Side-chain substitutions in a minibinder against a Maricaulis adhesin head protein

The target was a putative auto-transporter adhesin head GIN domain-containing protein from Maricaulis, of which the sequence used may represent a single domain. Its binding site was formed mainly by neighbouring loops rich in glycine, with methionines at one end, threonines in the middle and arginines at the other end. Adjoining strands supplied aspartates.

Target sequence: MTRYILAALGGAAVLAGSGWAQDSRDIEVGAFDRVEARGGLRLEIVRGDNPGVRLEGNGSDFDDIEVAVQGDELRIRQDTGWFMRNRQLDVVVHVTMRDFESLDFSRGISARVTDIQAGHLDVDINTGAAARLSGTCETLVIGLSTGVSLNARDLVCEDVELEASTGADASVHATSRIEARASMGADIDVYGSPGQRDVSASMGGDISFRN

Starting minibinder, 67 residues: DIIEELAERVLKKVKTEEDFVAILQAFKEIVKRLRKEGRSDENLSIILSLNDFAKELVKRYPEREAQ

The binder faced this site with its second and third helices and the loop between them. All structures and binding effects described here were computed, and none was measured. Each mutant was made from, and compared with, the best design so far, termed the baseline.

The first mutant carried Gln25Lys in helix 2, where the glutamine only grazed target Gly185 and Gly204. The binder bearing this substitution was predicted to outperform the starting design and became the baseline. Lys25 lay more fully against both glycines, suggesting that its longer chain covered the backbone that glycine leaves exposed.

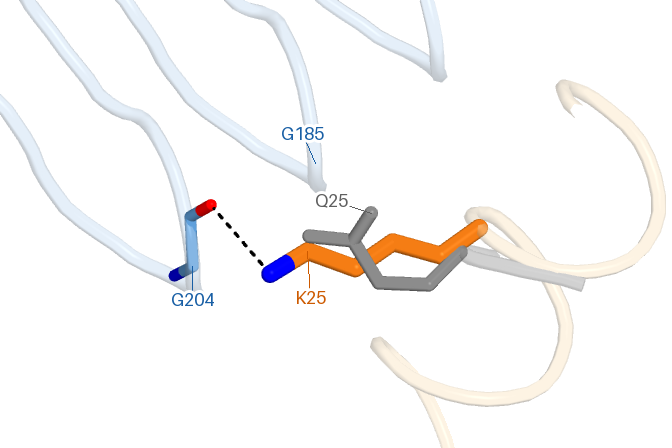
Gln25Lys beside target Gly185 and Gly204, with the old side chain in gray, the new one in orange and target residues in blue. Throughout, dashed lines are the polar contacts of just the one model drawn; only those that persist from model to model count as bonds in the text.

Leu44His replaced a helix 3 leucine that rested against target Gly40, Arg87 and Gln88. Once it was made, the binder was expected to grip about as tightly as the baseline, which was retained. The histidine kept these neighbours and added target Asn86, so this largely polar patch seemed to accept either side chain.

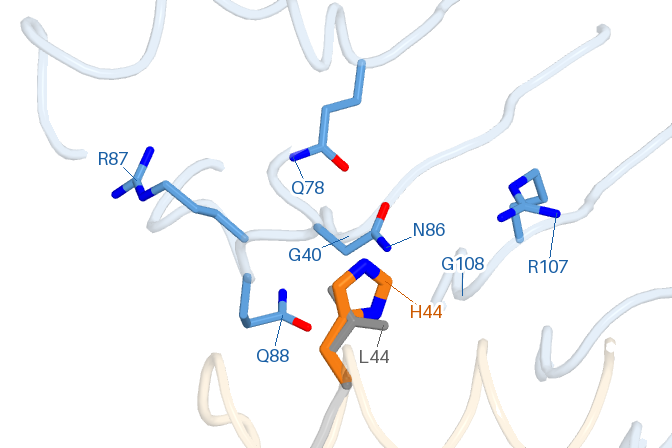
Leu44His with target Gly40, Asn86, Arg87 and Gln88 among the surrounding residues.

Val21Trp enlarged a helix 2 residue in contact with target Met203. The prediction was that binding would be severely compromised, and the mutant was discarded. Although the tryptophan reached target Met203 and Gly204, binder Glu17 and Phe20 lost Met203, and binder Lys25 lost target Gly185. The bulky indole probably kept its neighbours from settling onto the surface.

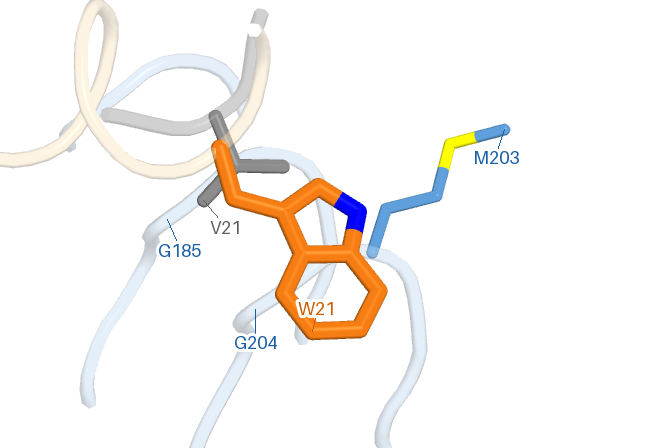
Val21Trp with target Gly185, Met203 and Gly204.

Arg39Leu and Asn51Thr were introduced together. Arg39, in the binder's loop, touched target Arg42 and hydrogen-bonded to target Gln88 and the Gly108 backbone. Asn51, in helix 3, met target Thr127 and Thr146 and bonded to the Gly147 backbone. This mutant outperformed the baseline in the calculations, and both substitutions were carried forward. Leu39 touched only Gln88, Thr51 kept the threonine contacts, and binder Arg35 exchanged a backbone bond to target Gly147 for one to Ile109. Removing a positive charge beside target Arg42 may have helped, but neither substitution was tested alone.

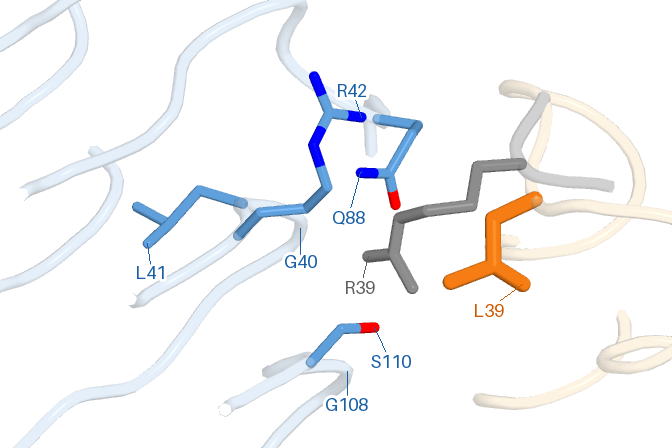
Arg39Leu with nearby target residues, including Arg42, Gln88 and Gly108.

Glu56Tyr altered a helix 3 position that had no persistent contact with the target. With the tyrosine in place, the binder was predicted to grip more tightly, and it became the baseline. Tyr56 made no lasting contact either. Elsewhere, binder Leu44 gained target Asn86, and binder Asp52 lost its salt bridge to target Arg107. These shifts did not readily explain the improvement.

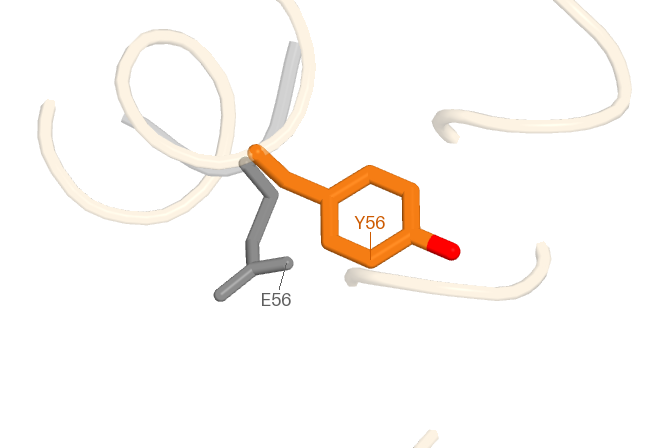
Glu56Tyr, with no target residue near enough to be drawn.

Another mutant combined Glu17Asp with Asp41Glu. Glu17 in helix 2 leaned on target Met203, while Asp41 in helix 3 touched target Arg87 and hydrogen-bonded to the Gln88 backbone. Modelling indicated that binding would be greatly impaired, and the pair was dropped. The new residues still met Met203 and Arg87, respectively, but the backbone bond was gone. Binder Phe20 and Tyr61 also lost Met203, and binder Leu44 lost target Asn86. Since charge was conserved, side-chain length presumably mattered at one or both positions.

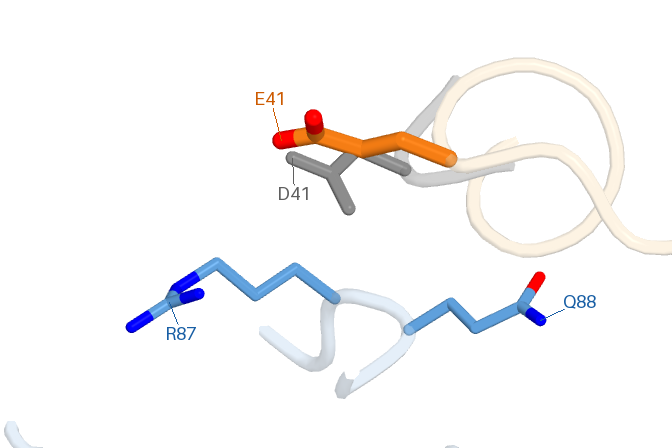
Asp41Glu with target Arg87 and Gln88.

Leu24Lys changed the helix 2 residue that sat against target Met184. The binder bearing it fell far below the baseline in predicted binding and was not kept. It could not be placed reliably on the target, so no new contacts could be assigned. A charged amine would plausibly be a poor partner for the nonpolar methionine.

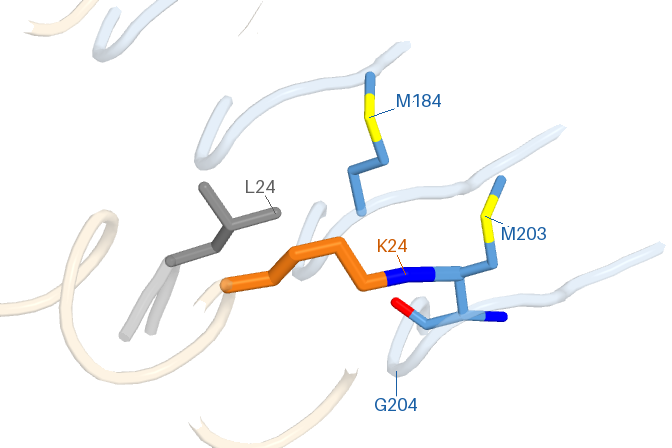
Leu24Lys with target Met184, Met203 and Gly204.

Val31His was paired with Leu39Tyr. Val31 in helix 2 lightly brushed target Gly147, and binder Leu39 lay against target Gln88. Once both were made, the expected grip was far looser, and the baseline stood. His31 pressed on Gly147, whereas Tyr39 only skimmed target Gln88, Gly108, Gly128 and Ala130. Binder Phe27 lost target Thr166, binder Lys32 lost its salt bridge to target Asp169, and the backbone bond of binder Arg35 returned from Ile109 to Gly147. Either ring may have been too large for a close approach to these loops.

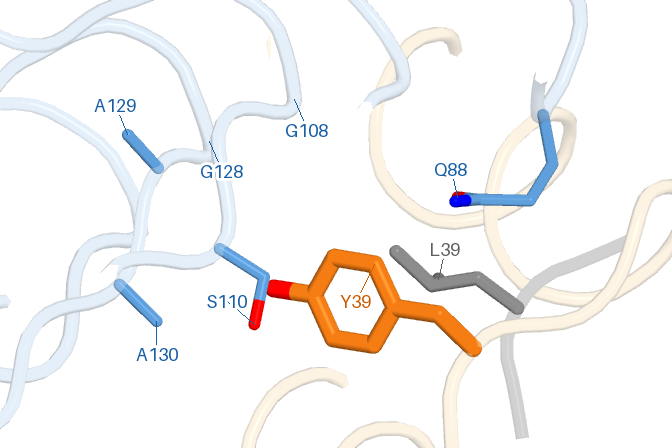
Leu39Tyr with target Gln88, Gly108, Ser110, Gly128, Ala129 and Ala130.

Phe27Leu and Lys55Asp both faced the central threonines. Phe27 in helix 2 covered target Thr146, Gly147 and Thr166, and Lys55 in helix 3 lay along target Thr127 and Thr146, hydrogen-bonding to the former. Binding was predicted to be compromised, and neither substitution was retained. Leu27 had no stable contact, while Asp55 bonded to Thr146 but no longer reached Thr127. Binder Tyr61 also lost target Met203. The shorter side chains probably left the centre less well covered, although their effects could not be separated.

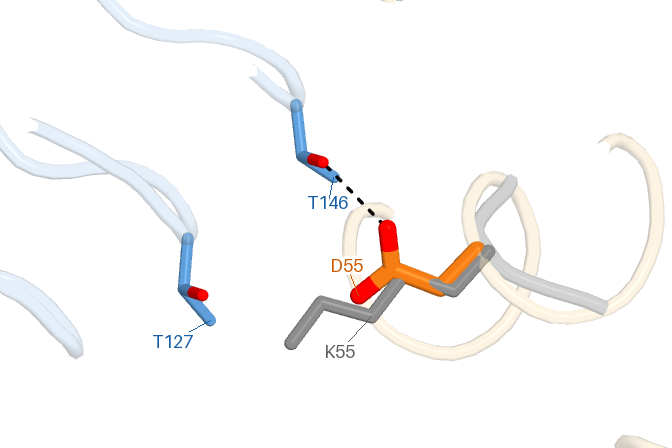
Lys55Asp with target Thr127 and Thr146.

Lys32Arg exchanged a helix 2 lysine that formed a salt bridge with target Asp169. This mutant performed like the baseline in the calculations and was not adopted. The arginine had no consistent partner on the target, which suggested that the bridge contributed little, as is common for ion pairs exposed to water.

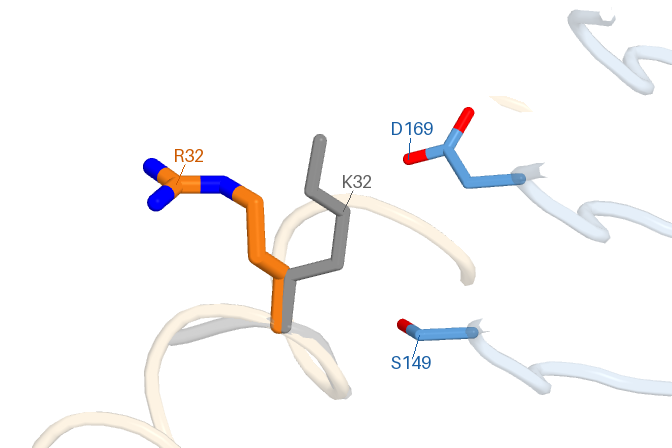
Lys32Arg with target Ser149 and Asp169.

Leu48Asn replaced a helix 3 leucine lying against target Asn86 and Arg107. After this change, the binder was predicted to hold the target far more loosely, so the leucine stayed. Asn48 hydrogen-bonded to Asn86 but left Arg107, and binder Lys55 lost its close fit against target Thr127. The new bond apparently could not replace the leucine's nonpolar surface, which can suit even an arginine by lying along its aliphatic stem.

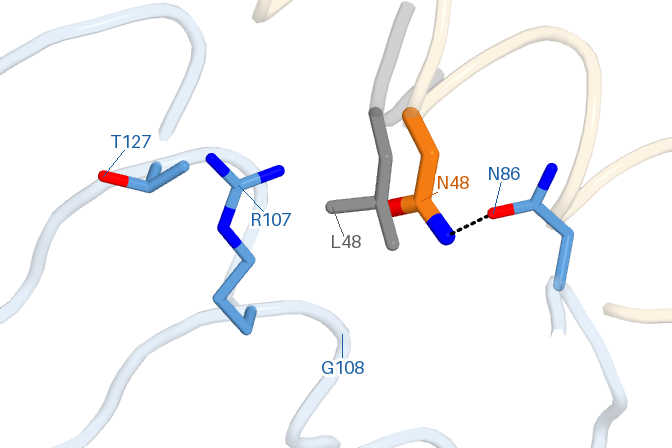
Leu48Asn with target Asn86, Arg107, Gly108 and Thr127.

Asp41Glu was then made alone, removing the aspartate that touched target Arg87 and bonded to the Gln88 backbone. The calculations indicated that binding would suffer, and the baseline was unchanged. Glu41 kept Arg87 and gained a salt bridge with target Arg85, but again lost the backbone bond, which seemed the more valuable interaction. The penalty was smaller than for the earlier pair, implying that Glu17Asp had added to that loss.

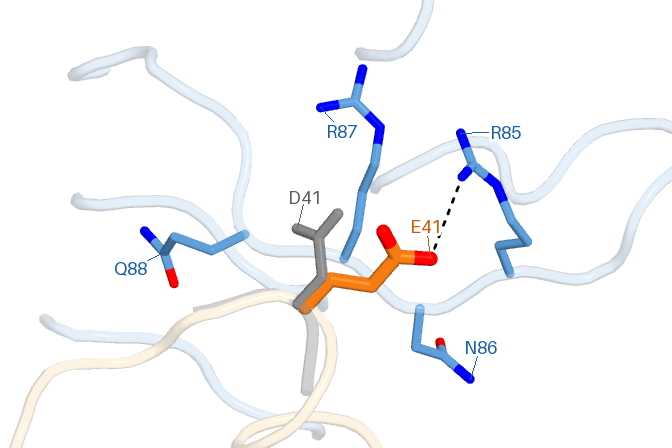
Asp41Glu with target Arg85, Asn86, Arg87 and Gln88.

Leu39Thr was combined with Leu44His. Binder Leu39 contacted target Gln88, and binder Leu44 contacted target Asn86, Arg87 and Gln88. The binder bearing both was predicted to perform like the baseline, and the leucines were kept. The new residues preserved those contacts and His44 added target Gly40, while binder Arg35 traded bonds to target Ile109 and Ser110 for one to the Gly147 backbone. As Leu44His had been neutral alone, position 39 appeared not to need leucine specifically.

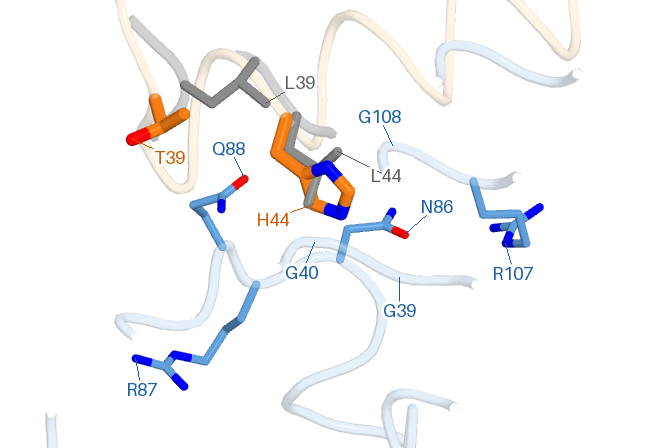
Leu44His and Leu39Thr with nearby target residues, including Gly40, Asn86, Arg87 and Gln88.

Lys28Leu replaced a helix 2 lysine that lay over target Gly167, hydrogen-bonded to the Gly185 backbone and formed a salt bridge with Asp187. Once it was made, the modelled grip was far weaker, and the mutant was rejected. Leu28 touched target Gly147 and Thr166 instead. Binder Val21 and Lys25 lost target Gly204, and binder Phe27 lost target Thr146. The lysine's amine had probably anchored the helix through polar interactions that leucine cannot make.

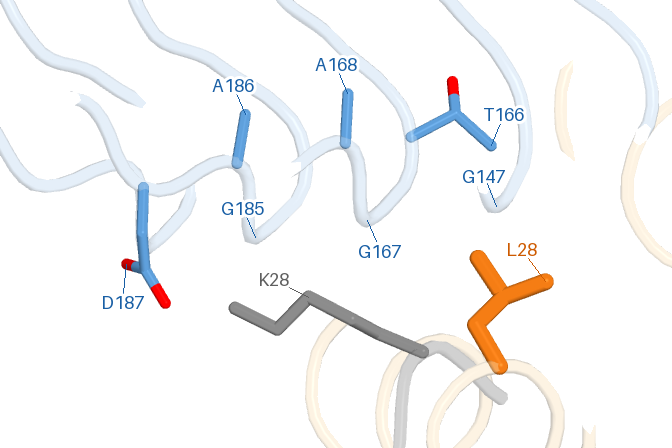
Lys28Leu with surrounding target residues, including Gly147, Thr166, Gly167, Gly185 and Asp187.

Ala54Asn altered a helix 3 alanine in marginal contact with target Thr146 and Thr166. Binding was expected to be compromised, and the alanine was retained. Asn54 only grazed Thr166, while binder Phe27 lost that threonine and binder Lys55 no longer lay closely on target Thr127. The larger, polar side chain may have disturbed the fit of its neighbours.

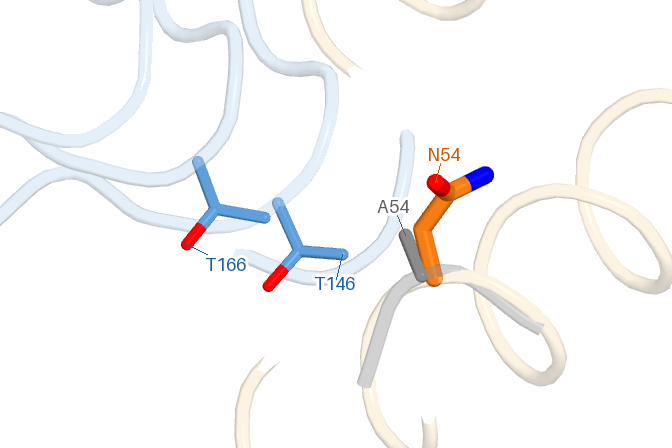
Ala54Asn with target Thr146 and Thr166.

Leu24Ala shortened the helix 2 leucine that met target Met184. The binder bearing it was predicted to underperform the baseline by a wide margin and was set aside. As with lysine here, no dependable bound arrangement emerged. Because alanine adds no charge, the simplest explanation for both results was the loss of the leucine's hydrophobic bulk against the methionine.

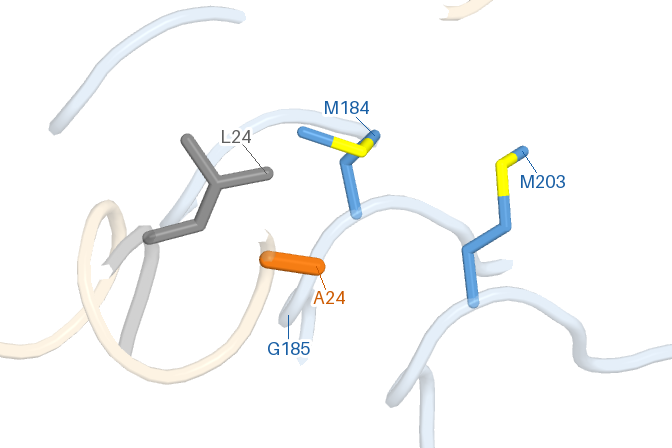
Leu24Ala with target Met184, Gly185 and Met203.

The best design overall carried Gln25Lys, Arg39Leu, Asn51Thr and Glu56Tyr. Its predicted binding was far better than that of the starting design, and its interface was modelled with confidence.

Final sequence: DIIEELAERVLKKVKTEEDFVAILKAFKEIVKRLRKEGLSDENLSIILSLTDFAKYLVKRYPEREAQ

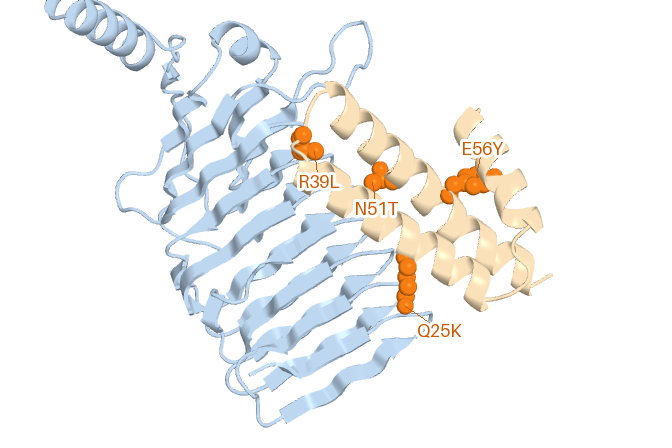
The whole final complex, with the target in pale blue, the binder in pale orange and the side chains that differ from the start as orange spheres.

Taken together, the predictions favored a binder that fitted closely over the target's glycine-rich loops. At the methionine end, they favored a hydrophobic leucine at binder position 24 against target Met184, a compact valine at 21 beside Met203, and lysines at 25 and 28, the latter reaching target Asp187 and the Gly185 backbone. Over the central threonines, they favored a small residue at binder position 54 and, on the evidence of paired substitutions only, Phe27, Thr51 and Lys55. At the arginine end, they favored binder Leu48 against target Arg107, binder Asp41 bonded to the target's Gln88 backbone, and probably a modest, uncharged residue at 39. Binder positions 32 and 44 tolerated the alternatives tried, and tyrosine was preferred at 56 for reasons that remained unclear. The predictions disfavored added bulk where the helices already lay close, loss of hydrophobic contact at 24 or 48, and giving up a backbone hydrogen bond at 28 or 41, even in return for a new contact.